A binder that covers a mix of greasy and polar groups has a chemical problem to solve. It must fit the nonpolar side chains closely enough to shut out water, while offering new partners to any polar group it buries. The target here, a PTS EIIB type-3 domain-containing protein from Lactobacillaceae, presents such a site: a largely helical surface where aromatic rings and leucines sit among amides and acids.

The target sequence: MLFYKYQLSTGDAIMKNVLLVCGQGISSQLFLGEAKRTAETQRVPLHFSATSLMEVTPELLAEQDLVLLAPQVAYQAKMRAKIGDQVQTAPIPNDIYGWLNSQALVKYACHQLNFAPAAVTVAY

The starting design, a 79-residue minibinder: NLILSEKERKELQKRFKKELKEIEKLIKEGNYKEAVKKFKKIYKKLKKAEKILLINYMWAVVGFDDFEGFIEFIKEVKN

Structure prediction before any mutation:
Amino acid sequence: MLFYKYQLSTGDAIMKNVLLVCGQGISSQLFLGEAKRTAETQRVPLHFSATSLMEVTPELLAEQDLVLLAPQVAYQAKMRAKIGDQVQTAPIPNDIYGWLNSQALVKYACHQLNFAPAAVTVAY
Amino acid sequence: NLILSEKERKELQKRFKKELKEIEKLIKEGNYKEAVKKFKKIYKKLKKAEKILLINYMWAVVGFDDFEGFIEFIKEVKN
Repeated sequence: MLFYKYQLSTGDAIMKNVLLVCGQGISSQLFLGEAKRTAETQRVPLHFSATSLMEVTPELLAEQDLVLLAPQVAYQAKMRAKIGDQVQTAPIPNDIYGWLNSQALVKYACHQLNFAPAAVTVAY
Repeated sequence: NLILSEKERKELQKRFKKELKEIEKLIKEGNYKEAVKKFKKIYKKLKKAEKILLINYMWAVVGFDDFEGFIEFIKEVKN
């Protein structure tokens, strides 16, 4: 009964903020745009944003429910220590980021936040 | 076109899935010389847009902290 779990936790229309910490190149912008469109199309209550490693601040992290690290960023011990336990943080699997698989990214984010993406609807 | 569609990206991934996993294992083991040899074989067969995507994938595998290692990898592949 995945629907009833999400309905109880997300039935109040609470959006979750997901920050991608990655590069600013063309691939990163495409990935972000496709992730936003996927979340909208599937009616998943996720707000995606992206920043570079240099632009991460404690204030920005305080606004996030989940931080997803590109593999290139995930290997930086200093960045992982800076984020610490302030916000839930997870590395993006190489197979998701390396292939710019935006549908898998949305599913991964939902899994990290304990959503069931196929079970989330606005009908309730 | 410098950017593959989602369908084209999935097809490229499927086409070289086994070889890329072997290369990833070699990189994680620090065996860059063998990783370069294997990647070079598939890289030469690729269209420009496919080369760009596979370079993005290899950067994901190598990681940001080893940027000079990634640059040397790409230089060797292009030779």

All structures and changes in binding described here are computed, not measured.

At the outset, the binder faces the target with helix 1, helix 3 and a loop near its N-terminus. Each mutant is made from the running best and compared with it, and a mutation is carried forward only if predicted binding improves.

The first mutation is L20->F, in helix 1 of the binder, where the leucine rests against the target's W99. This mutant's affinity is estimated to be close to that of the starting design. The phenylalanine also meets W99, but the binder's L54 loses touch with that tryptophan, so the larger ring may simply trade one contact for another.

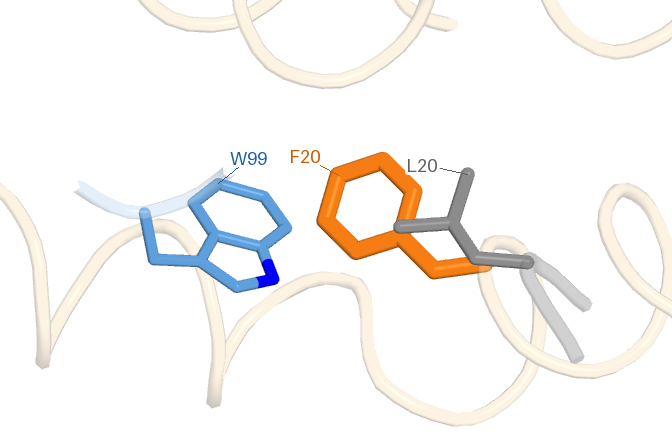
L20->F beside the target's W99, with the old side chain in gray, the new one in orange and target residues in blue. These views use one predicted model apiece and draw its polar contacts as dashes; the discussion ignores those that don't recur across predictions.

R9->F replaces a helix 1 arginine that forms a salt bridge with the target's E34, hydrogen bonds to the backbone of W99 and L100, and leans on L100. With it in place, predicted binding is weaker than for the running best. No reliable pose emerges, but a phenyl ring has neither charge nor hydrogen bond donors, which probably explains the loss.

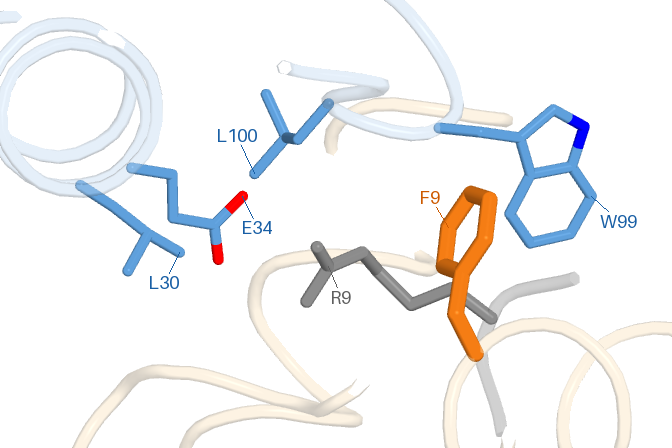
R9->F with the target's L30, E34, W99 and L100.

In helix 3, the binder's Y57 lies against the target's G98 and W99. Modelled binding with Y57->L worsens. The mutant cannot be placed on the target with confidence. A plausible reading is that a flat ring covers the surface beside a glycine better than a shorter, branched side chain can.

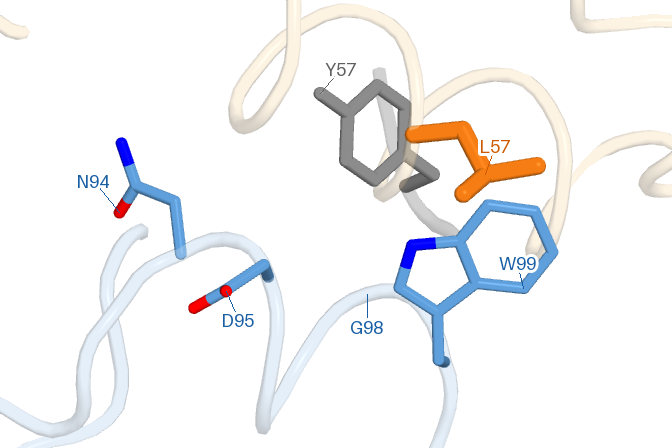
Y57->L with the target's N94, D95, G98 and W99.

A turn further along, V61->L lengthens a binder side chain that only grazes the target's N94. The computed verdict is neutral for binding. Leucine makes the same glancing contact, so its extra carbon appears to bury little new surface.

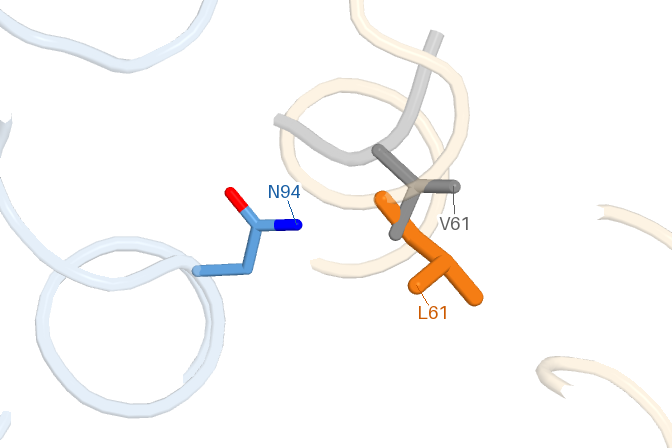
V61->L beside the target's N94.

The binder's F64, also in helix 3, touches the target's Q72 and Q76 and shares a backbone-to-backbone hydrogen bond with Q72. For F64->D, predicted binding is steady. The aspartate gives up those contacts and merely brushes the target's P71 and Y75. That so drastic a swap is tolerated suggests the phenylalanine contributes less than its contacts imply.

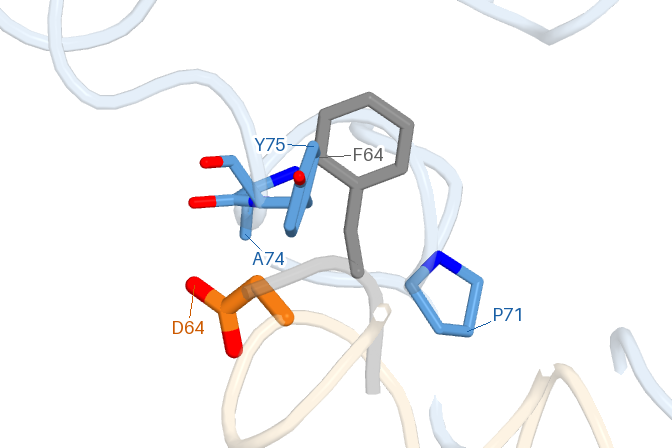
F64->D near the target's P71, A74 and Y75, with the old binder laid onto the new pose.

V62->I alters a helix 3 residue that has no lasting contact with the target. The mutant is expected to bind about as strongly as the running best. Isoleucine finds no steady partner either, but the pose shifts. The binder's K10 gains a hydrogen bond to the target's Q103, its A60 moves from the target's P71 to N94, and its E6 comes near the like-charged E34 of the target. These gains and costs may cancel.

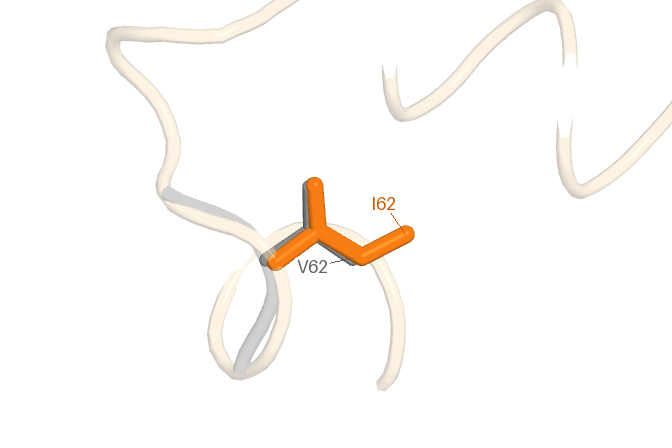
V62->I, with the old binder laid onto the new pose and no target residue close enough to draw.

N56->S shortens a helix 3 asparagine that touches the target's S27 and hydrogen bonds to the backbone of Y97 and G98. Affinity is estimated to be lower than that of the running best. The bound arrangement is uncertain, but serine, though polar, is probably too short to make the same bonds as the amide.

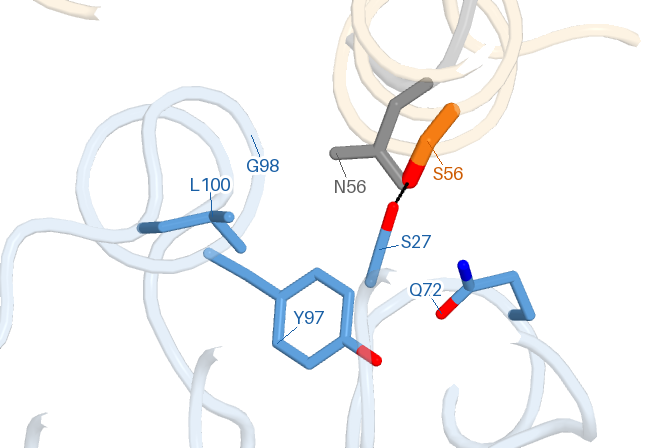
N56->S with the target's S27, Q72, Y97, G98 and L100.

The binder's A60 sets its methyl group against the target's P71. With A60->W in place, computed binding is weaker. There is no trustworthy pose to inspect, though an indole may well be too large for a spot where helix 3 runs close to the target.

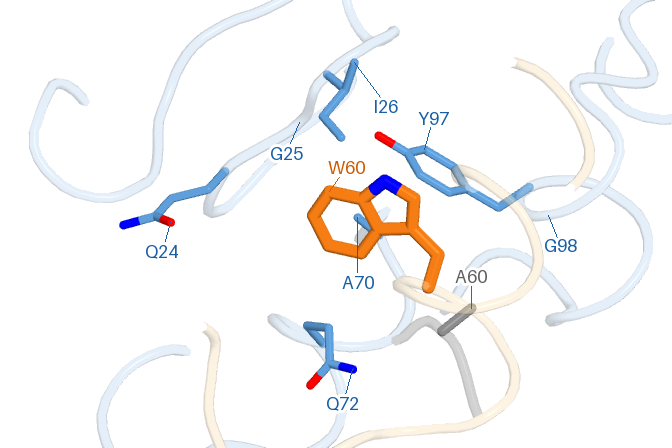
A60->W amid target residues including I26, Q72, Y97 and G98.

F64->H returns to the binder phenylalanine that contacts the target's Q72 and Q76. Predicted binding improves, and this mutant becomes the running best. Histidine settles against the target's P71 and Y75, which aspartate only skimmed. A ring with a polar group seems to suit this patch, and phenylalanine and aspartate each offer only half of that combination.

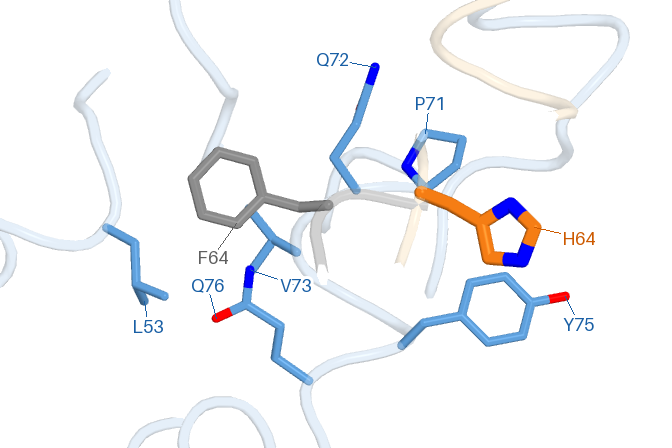
F64->H with target residues including P71, Q72, Y75 and Q76.

On that new background, Q13->Y changes a helix 1 glutamine that lies against the target's W99. The mutation is predicted to be destabilizing for binding. No dependable model of the complex results, so contacts cannot say why. Perhaps a rigid ring crowds a tryptophan that already has close neighbours from the binder.

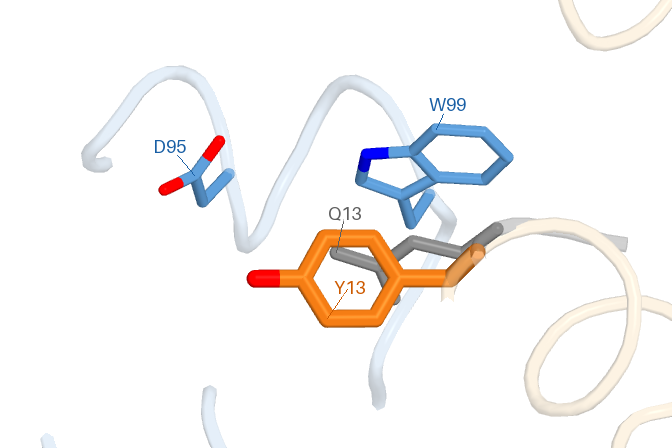
Q13->Y beside the target's D95 and W99.

N56->D keeps the shape of the binder's asparagine, which still hydrogen bonds to the target backbone at Y97 and G98, but turns its amide into an acid. Modelled binding is far lower, and the pose is unresolved. Aspartate cannot donate a hydrogen bond and would bring a charge up against the backbone. Together with the serine result, this suggests that both the reach and the donor group of asparagine matter.

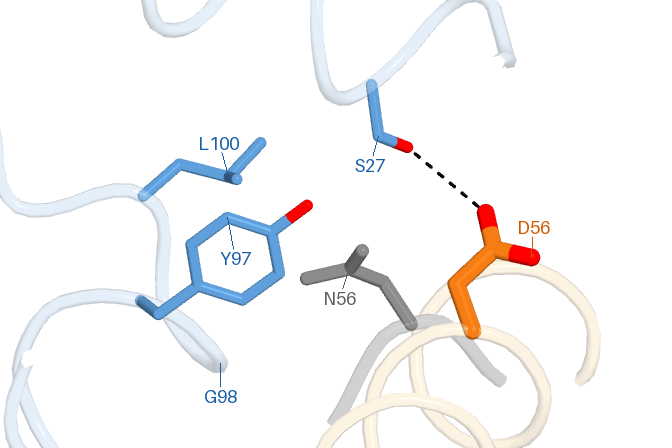
N56->D with the target's S27, Y97, G98 and L100.

D65->R reverses the charge of a helix 3 residue that, in the running best, makes only faint contact with the target's Y75. The mutant is expected to bind more strongly, and the mutation is carried forward alongside H64. Arginine lies properly against Y75, probably because its long chain and flat, positive tip make a good partner for an aromatic ring.

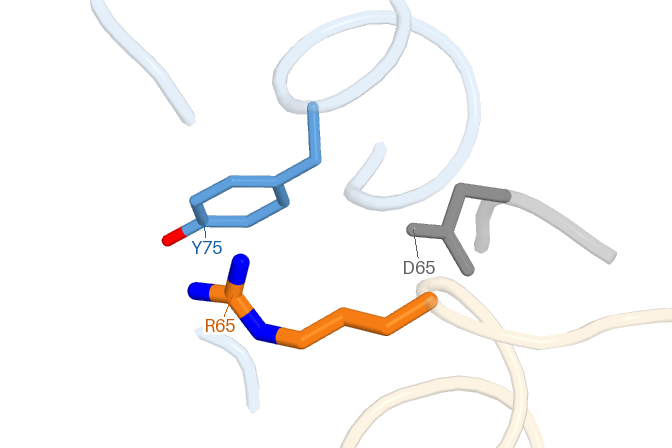
D65->R beside the target's Y75.

In the binder's N-terminal loop, I3 touches the target's L30. The I3->R mutant's affinity is estimated to be lower than that of the running best. Arginine still reaches L30, but the salt bridge from the binder's R9 to the target's E34 disappears. A second positive charge nearby may disturb that pairing, a reminder that a mutation can keep its own contact and still cost another.

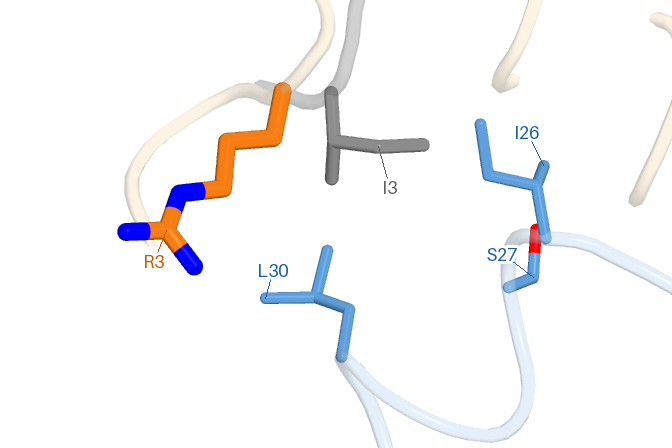
I3->R with the target's I26, S27 and L30.

The binder's H64 now touches the target's P71, Q72 and Y75 and has a backbone hydrogen bond to Q76. With H64->Y in place, predicted binding is stronger, making this the running best. Tyrosine keeps P71, Q72 and Y75 as neighbours, although the bond to Q76 is gone. It too is a ring with a polar group, and its larger face may cover the patch more fully.

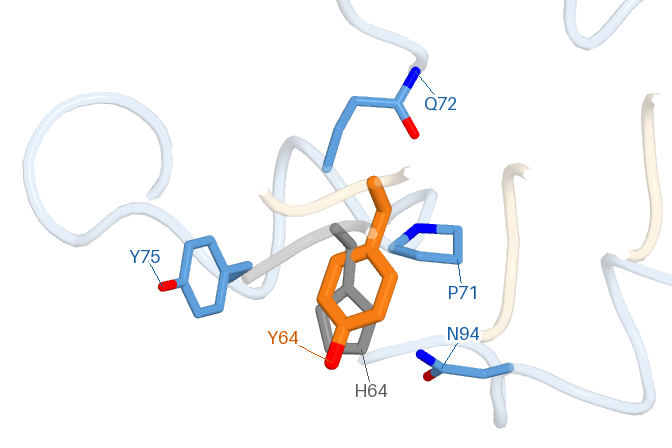
H64->Y with the target's P71, Q72, Y75 and N94.

L12->F enlarges a helix 1 residue that has no persistent target contact in the running best. Computed binding holds, so leucine stays. The phenylalanine reaches the target's W99, and the binder's Y57 gains a backbone hydrogen bond with the target's G98, but the binder's L54 again parts from W99. As at position 20, added bulk seems to redistribute contact around the tryptophan without net benefit.

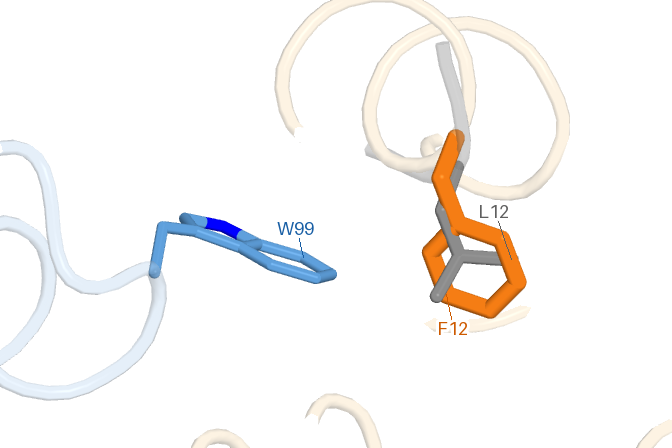
L12->F beside the target's W99.

R65->F puts an aromatic ring in place of the binder arginine that rests on the target's Y75. The predicted verdict is strongly destabilizing. Residue 65 leaves Y75 and makes a backbone hydrogen bond to the target's Q76, and the pose shifts. The binder loses hydrogen bonds from its E6 to the target's Q103 and from its A60 backbone to the target's N94, and its Y64 comes away from the target's P71. The damage probably comes from unseating the wider interface.

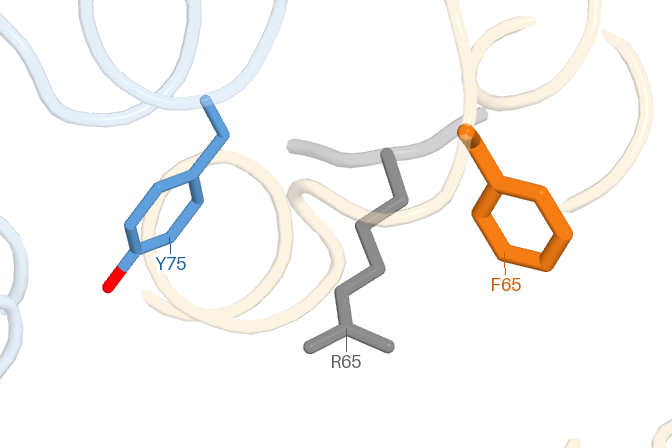
R65->F beside the target's Y75.

The binder's I55, in helix 3, makes no steady contact with the target. For I55->H, modelled binding is far lower. Histidine makes none either, yet the binder's A60 loses its hold on the target's N94 and Y97, and its V61 leaves N94, while its L12 picks up the target's W99. The effect looks indirect: isoleucine may support the binder's own packing and so position helix 3.

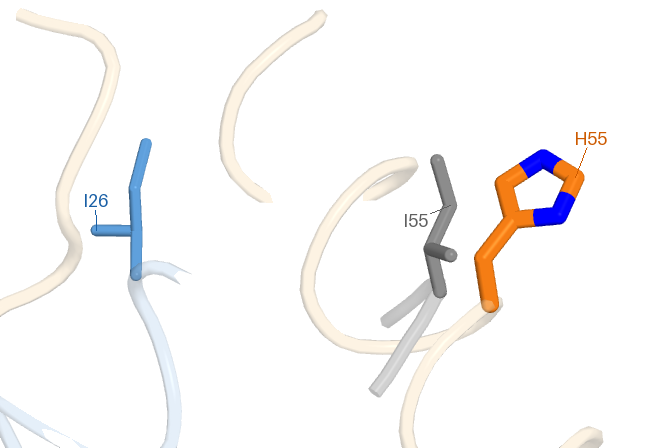
I55->H near the target's I26.

V61->M revisits a binder valine that by now sits firmly against the target's N94. The mutant is predicted to bind more strongly and becomes the running best. Methionine keeps N94 and extends to the target's D95. Its long, unbranched chain may reach where valine and leucine do not, although leucine was tried on an earlier background.

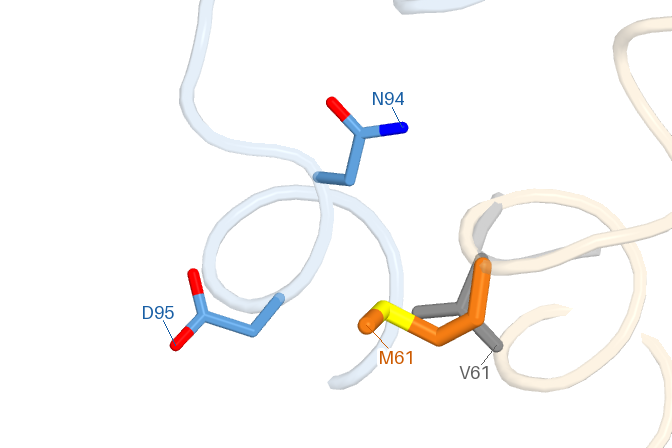
V61->M with the target's N94 and D95.

A60->L enlarges the binder alanine, which now touches the target's Y97 and makes a backbone hydrogen bond to N94. Affinity is estimated to be far lower than that of the running best. Leucine contacts the target's P71 and Y97 but forfeits the bond to N94. The binder's E6 leaves the target's Q103 and nears the like-charged E34, and its L53 loses the target's L100, though its R9 and L12 gain contacts with L100 and W99 respectively. As with tryptophan, extra bulk here probably keeps the helix from seating closely.

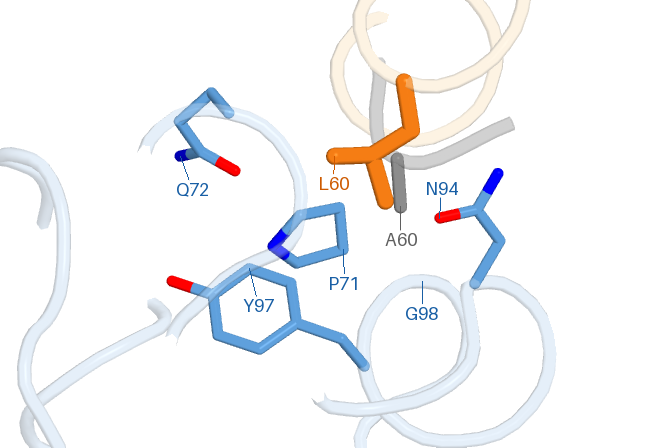
A60->L with the target's P71, Q72, N94, Y97 and G98.

The best design overall is the V61->M mutant, which also carries D65->R and F64->Y, the latter reached by way of histidine. Its predicted binding is far better than that of the starting design, and its interface is modelled with confidence.

The final sequence: NLILSEKERKELQKRFKKELKEIEKLIKEGNYKEAVKKFKKIYKKLKKAEKILLINYMWAMVGYRDFEGFIEFIKEVKN

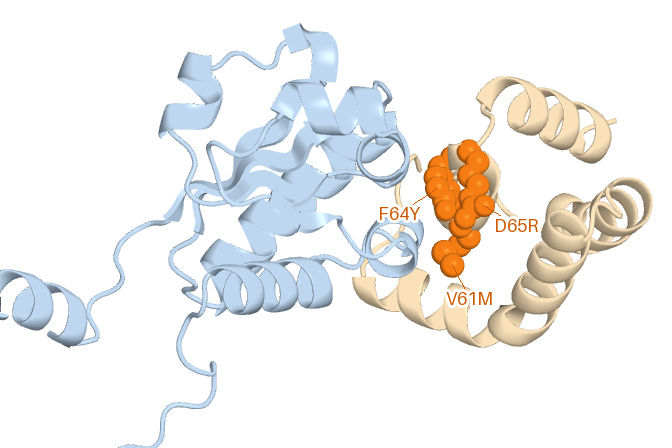
The final complex, with the target in pale blue, the binder in pale orange and side chains that differ from the start as orange spheres.

The predictions favor a binder that surrounds the target's W99 and satisfies the backbone around it. The binder's Q13, L20, L53, L54 and Y57 enclose the tryptophan, with tyrosine preferred over leucine at 57. Asparagine at binder position 56 hydrogen bonds to the target's S27 and the backbone of Y97 and G98. Arginine at position 9 bonds to the target backbone at W99 and L100 while pairing with E34. Nearby, the binder's I3 covers the target's L30, and its E6 bonds to the target's Q103.

The predicted gains all lie along binder helix 3: a long, flexible methionine at 61 for the target's N94 and D95, a polar aromatic ring at 64 for its P71, Q72 and Y75, and an arginine at 65 for Y75. Larger rings at binder positions 12 and 20 bring no evident benefit. The changes to avoid are bulk at 60, serine or aspartate at 56, phenylalanine at 9 or 65, tyrosine at 13, arginine at 3, and histidine at 55, where isoleucine seems to matter even without a steady contact with the target.